A nanobody against the nitrite reductase/ring-hydroxylating ferredoxin subunit of Krasilnikovia cinnamomea

The target is the nitrite reductase/ring-hydroxylating ferredoxin subunit from Krasilnikovia cinnamomea, possibly a single domain of it, and the binder is a nanobody, numbered here sequentially from its first residue.

Target sequence: MLGACSDGDLDADPTETAPSVTDPPAPVATSERPPTPLTTTDEVPVGGGVVVADVLVVQPTAGRFHAFSAVCPHQGGPVRPPINGMMTCSWHNSRFRDGDGTLLSGPARTGLRRIPLRIDGKKILMP

Starting nanobody sequence: EVQLVESGGGLVQAGGSLRLSCVASGINLGLSLMAWYRQPPGNERDWVATIGIFSTIYADSVKGRFTVSRDNAKNTLYLQMNSLEPEDTATYYCWDRDRDIWGQGTLVTVSS

Structures and outcomes alike were computed from modelled interfaces; nothing here was measured in an experiment.

The first mutant carried F54G in CDR2. In the parent sequence, Phe54 of the nanobody lay against Asp54, Ala70, Val71 and Pro78 of the target. The mutation was predicted to destabilize the complex by a wide margin, and the parent sequence was kept. The model gave no reliable placement for the new glycine, so its contacts cannot be read. Glycine has no side chain, and the loss of the aromatic ring's packing probably accounts for much of the drop.

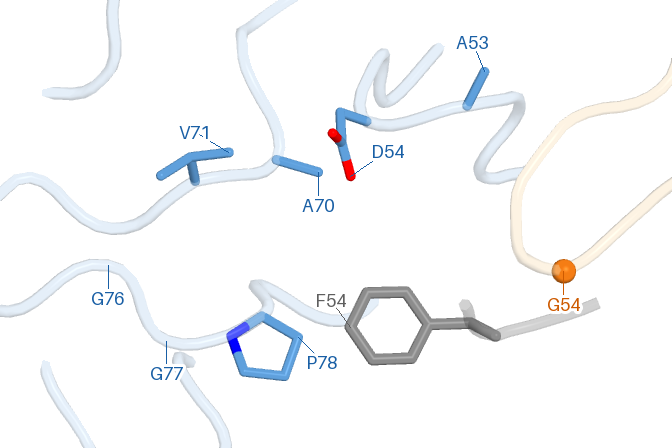
F54G in close-up, with the old side chain in gray, the new residue in orange and target residues including Asp54, Ala70, Val71 and Pro78 in blue. These views use one predicted model apiece and draw its polar contacts as dashes; the discussion ignores those that don't recur across predictions.

Next came S55A, one position along in CDR2. Ser55 of the nanobody was hydrogen-bonded to target Ala53 twice over, once backbone to backbone and once from its side chain to the target's backbone. The mutant came out far behind in the prediction, and the parent sequence stood. No trustworthy pose was available for the alanine. Since alanine lacks the hydroxyl, the side-chain hydrogen bond could not be made, which is a likely part of the cost.

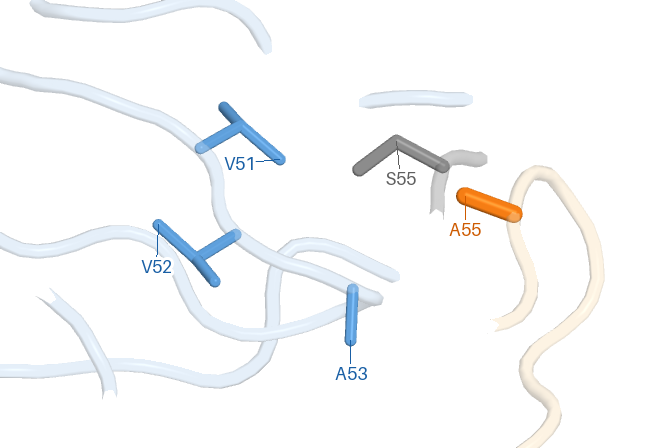
S55A beside target residues Val51, Val52 and Ala53.

Two CDR2 mutations were then combined, I53R and I57D. Ile53 made only slight contact with target Asp54 and Val71, while Ile57 packed against target Val52. Together they left the complex far less stable in the prediction, and neither was carried forward. The model did not settle on a dependable position for either new residue, and the pair cannot be separated. One plausible contribution is the placing of a charged aspartate where an isoleucine had met a hydrophobic valine.

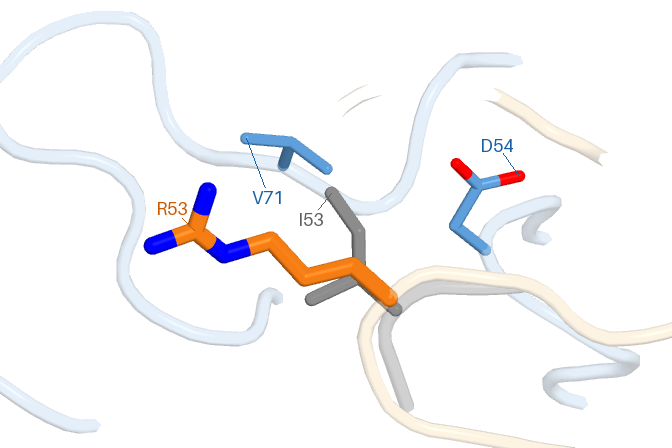
I53R laid onto the pose of the earlier design, near target residues Asp54 and Val71.

The following mutant changed position 57 alone, and conservatively: I57V. The isoleucine it replaced packed on target Val52. Even so, the mutant fell far behind the parent sequence, which remained in place. Valine is also hydrophobic and only one carbon smaller, so a loss of this size is surprising. With no reliable pose for the mutant, the contacts do not explain it.

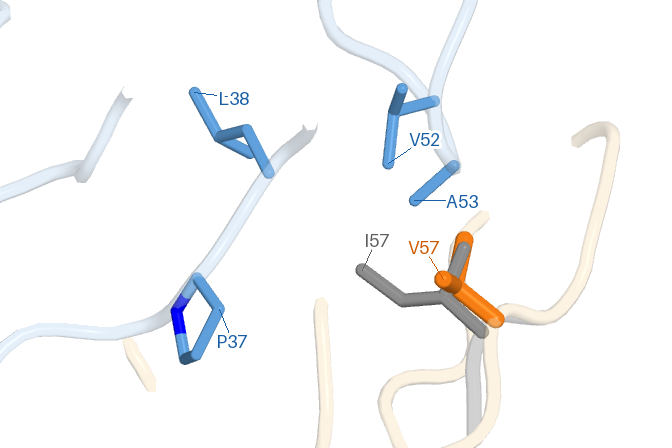
I57V with target residues Pro37, Leu38, Val52 and Ala53.

F54G was then made again, this time together with D100T in CDR3. Phe54 had the packing already described, and Asp100 of the nanobody lay against target Arg33, an oppositely charged neighbor. The double mutant was predicted to be much weaker than the parent sequence, and it was set aside. Neither new residue could be placed with confidence. F54G alone had already been heavily penalized, so this result says little about threonine at position 100.

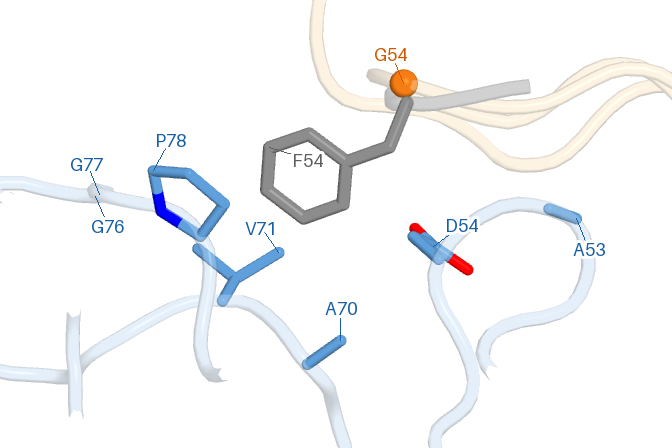
The F54G part of the double mutant, laid onto the earlier design's pose, with target residues including Asp54, Val71 and Pro78.

In CDR1, L33V shortened a hydrophobic side chain. Leu33 of the nanobody packed on target Met126. The prediction put the mutant far behind, leaving the parent sequence unchanged. The modelled position of the valine was too uncertain to interpret. Valine is shorter than leucine, and it may not have filled the space beside the methionine as well.

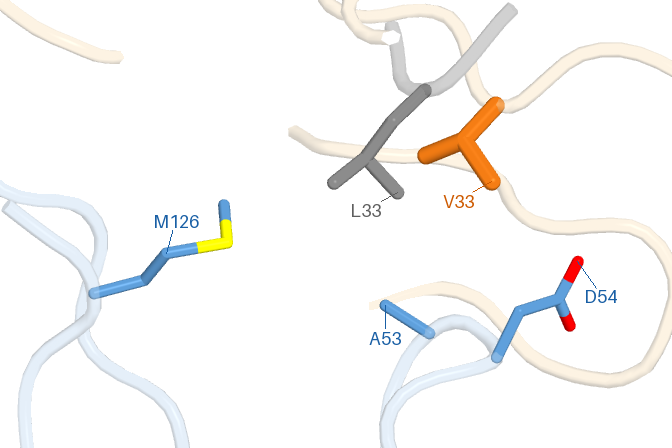
L33V, with target residues Ala53, Asp54 and Met126.

Position 55 was revisited with S55H, which replaced the small serine and its two hydrogen bonds to target Ala53 with a much larger ring. The mutant was predicted to bind less well than the parent sequence, a plain loss though not among the largest, and it was not kept. Its pose was again unreliable. Histidine can form hydrogen bonds, so its bulk is the likelier problem at a spot that had held a small residue.

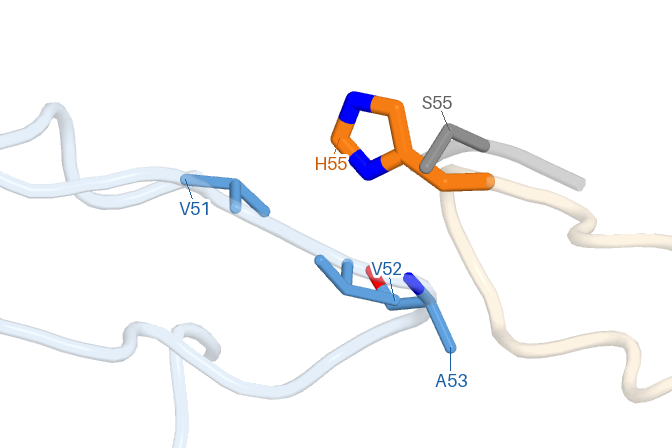
S55H beside target residues Val51, Val52 and Ala53.

L33N tested a polar side chain at the CDR1 position where Leu33 packed on target Met126. This mutation, too, was predicted to destabilize the complex strongly, and the parent sequence was retained. No firm pose emerged for the asparagine. Its polar amide is a poor match for the hydrophobic methionine side chain, which probably contributed.

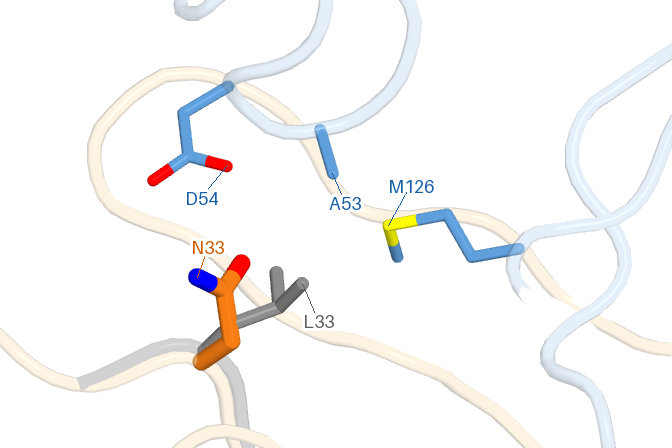
L33N laid onto the earlier design's pose, with target residues Ala53, Asp54 and Met126.

G52D introduced a charge into CDR2. Gly52 of the nanobody had only glancing contact with target Ala53 and Asp54. The mutant came out far behind, and the parent sequence stayed as it was. The aspartate's placement was not dependable, but a negative charge added close to the target's own Asp54 would be expected to meet repulsion.

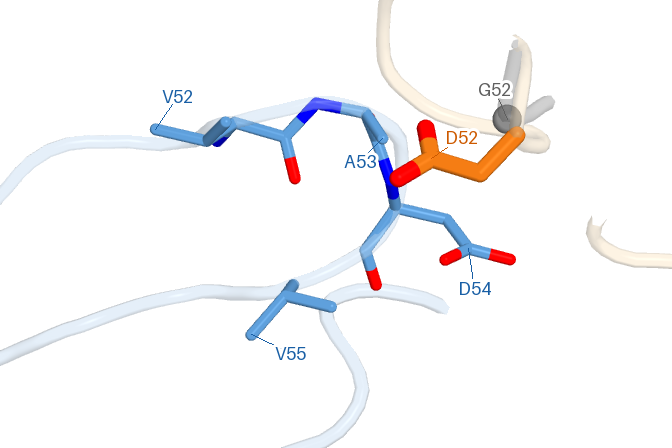
G52D laid onto the earlier design's pose, near target residues Val52, Ala53, Asp54 and Val55.

Another CDR2 pair followed, F54Y with T56A. Phe54 packed on target Asp54, Ala70, Val71 and Pro78, whereas Thr56 had no lasting contact with the target. The double mutant came out ahead in the prediction and became the new parent sequence. The nanobody shifted somewhat on the target. Tyr54 packed on Asp54, Gly77 and Pro78, its side chain hydrogen-bonded to the backbone of Gly76, and its own backbone hydrogen-bonded to Asp54. Some contacts elsewhere were lost, including the packing of Thr50 on target Thr36. Tyrosine keeps the aromatic ring and adds a hydroxyl, which may explain the gain, although the share due to T56A, still without a contact, is unknown.

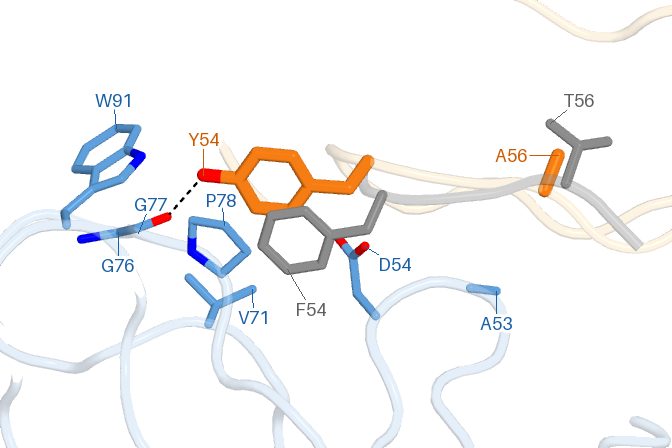
F54Y and T56A, with target residues including Asp54, Gly76, Gly77 and Pro78.

R97W, in CDR3, was tried on this new parent sequence. Arg97 of the nanobody packed on target Met126, and its side chain hydrogen-bonded to the backbone of Pro127. The mutant was predicted to be weaker than its parent, which was kept. Trp97 packed on target Ile115 and Met126 but no longer had the hydrogen bond to Pro127. In this setting, the added hydrophobic contact apparently did not repay the lost polar one.

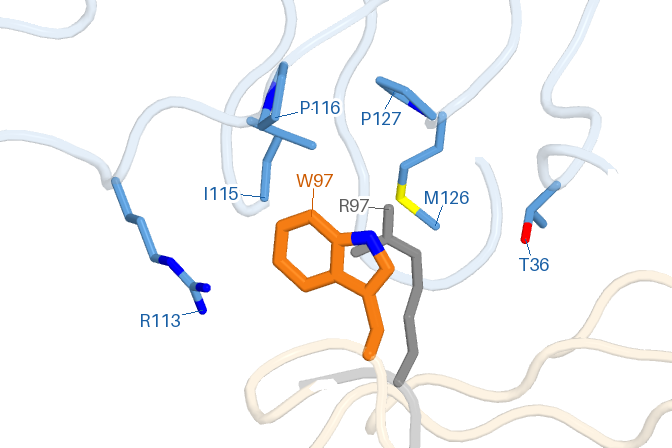
R97W among target residues including Ile115, Met126 and Pro127.

Position 57 came up again with I57S. In the current parent sequence, Ile57 packed on Leu38, Val52 and Ala53 of the target. The serine mutant was predicted to stabilize the complex, and it replaced its parent. Ser57 itself only grazed Val52 and Ala53. Nearby, however, Thr50 of the nanobody now packed on target Ala53, and the side chain of Ser55 gained a hydrogen bond to the backbone of Asp54. A smaller residue at 57 may have let these neighbors fit better; the poor showing of I57V came in an earlier parent, so the two are not directly comparable.

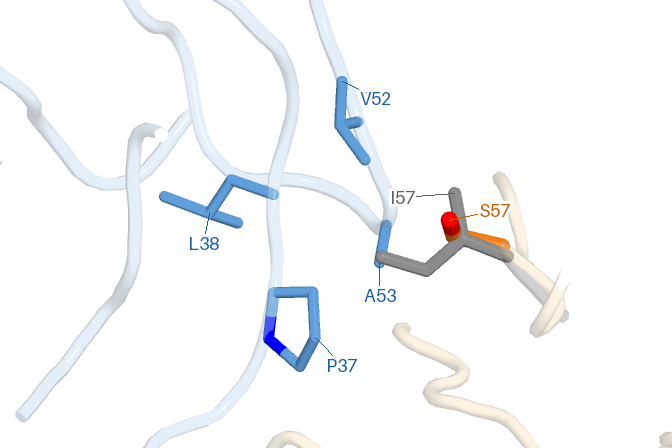
I57S with target residues Pro37, Leu38, Val52 and Ala53.

The next mutant paired L31I in CDR1 with Y54W in CDR2. Leu31 made marginal contact with target Val71, and Tyr54 had the packing and hydrogen bonds described above. The pair came out far behind in the prediction, and the parent sequence was kept. Yet Trp54 retained those contacts and added packing on target Trp91, while Ile31 lost its slight touch and the pose shifted. The listed contacts do not account for so large a loss, nor do they show which mutation caused it.

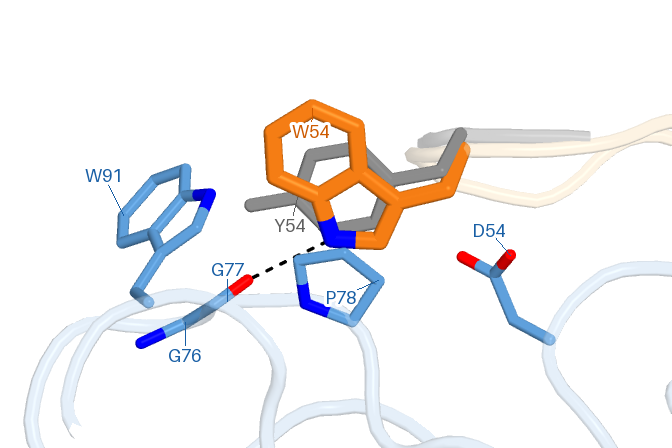
Y54W, with the old binder laid onto the new pose, near target residues Asp54, Gly76, Gly77, Pro78 and Trp91.

D98E lengthened an acidic side chain in CDR3 by one carbon. Asp98 of the nanobody sat at the edge of contact with target Arg113. The mutation was predicted to weaken the complex, and the parent sequence was left unchanged. Glu98 was only lightly in contact with Arg113 and Arg33. The charge was the same, so the extra length is the likelier source of the penalty.

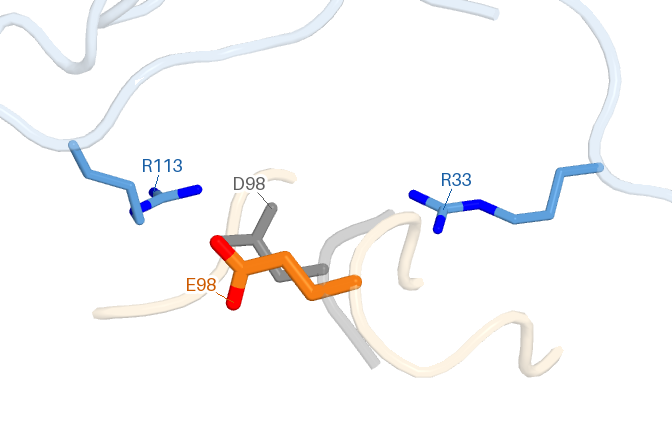
D98E between target residues Arg33 and Arg113.

Y54M and S55M then changed two adjacent CDR2 residues at once. Tyr54 joined ring packing to a side-chain hydrogen bond with the backbone of target Gly76, and Ser55 was hydrogen-bonded to both Ala53 and Asp54. The double mutant was predicted to be far less stable, and the parent sequence stood. Met54 packed on Asp54, Ala70, Val71 and Pro78, and Met55 on Val51 and Ala53. The backbone hydrogen bonds to Asp54 survived, but those of both side chains were gone. Methionine's side chain is a poor substitute for a hydroxyl in hydrogen bonding, which probably explains part of the loss, with the two mutations inseparable.

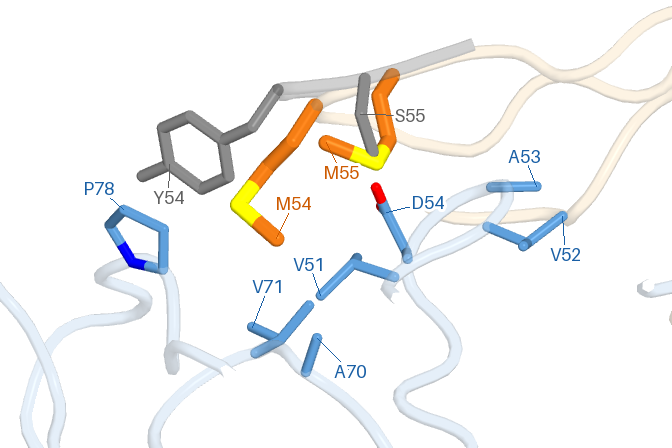
Y54M and S55M, with target residues including Val51, Ala53, Asp54, Val71 and Pro78.

R97W was made once more, now in the parent sequence that carried Ser57. Here Arg97 packed on target Arg33 and Met126 and hydrogen-bonded through its side chain to Thr36 and the backbone of Pro127, but it also lay close to Arg33, a like charge. This time the mutant came out ahead and was adopted. Trp97 packed on Arg33, Ile115, Pro116 and Met126, and its backbone kept a hydrogen bond to Arg33. Wider packing and relief from the like charge may have outweighed the lost hydrogen bonds. The same mutation had failed with Ile57 in place, so its value seems to depend on its surroundings.

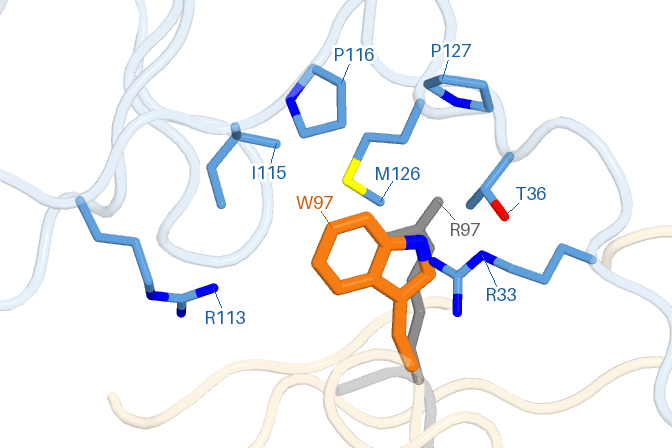
R97W with target residues including Arg33, Ile115, Pro116 and Met126.

This mutant was the best overall, predicted to be far better than the starting nanobody. It differs from it by F54Y, T56A, I57S and R97W.

Final nanobody sequence: EVQLVESGGGLVQAGGSLRLSCVASGINLGLSLMAWYRQPPGNERDWVATIGIYSASYADSVKGRFTVSRDNAKNTLYLQMNSLEPEDTATYYCWDWDRDIWGQGTLVTVSS

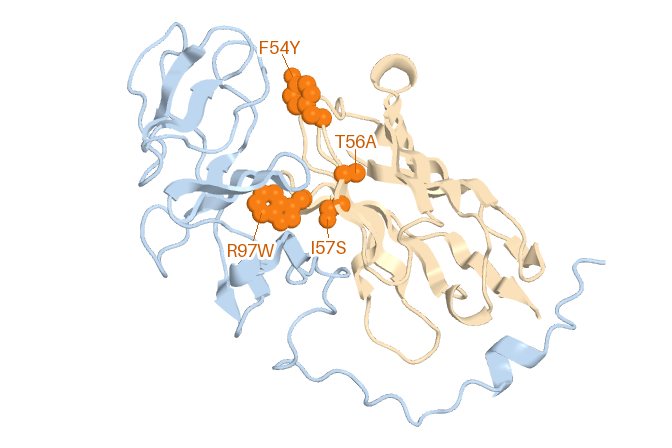
The whole final complex, with the target in pale blue, the nanobody in pale orange and the side chains that differ from the start as orange spheres.

What this target wants from a binder, as far as the predictions go, is a CDR2 loop that fits closely around its Ala53, Asp54 and Gly76 to Pro78. Position 54 of the nanobody favors an aromatic ring with a hydroxyl: tyrosine did well, though alongside T56A, and glycine did badly. Tryptophan and methionine also fared poorly there, but each came with a second mutation. Position 55 favors serine, small and able to hydrogen-bond; alanine and histidine each lost ground on their own. Position 52 is best left as glycine, since an acid there faces target Asp54. At position 57, serine was favored in the later parent sequence, while valine failed in the earlier one.

In CDR1, position 33 calls for leucine against target Met126, as both a shorter and a polar replacement were heavily penalized. In CDR3, tryptophan at 97 suits the patch formed by target Ile115, Pro116 and Met126, but only in the right context. Aspartate is preferred to glutamate at 98, where the final model pairs it with target Arg113. Asp100, modelled in a salt bridge with target Arg33, looks worth keeping, although it was never tested alone. The same caution applies to Tyr37, Arg45, Trp47, Trp95 and Trp102, which contact the target in the final model but were never varied.

The predictions therefore favor keeping acidic side chains near the target's arginines and away from its Asp54, protecting the small hydrogen-bonding serine in CDR2, and retesting a large residue such as tryptophan whenever its neighbors change.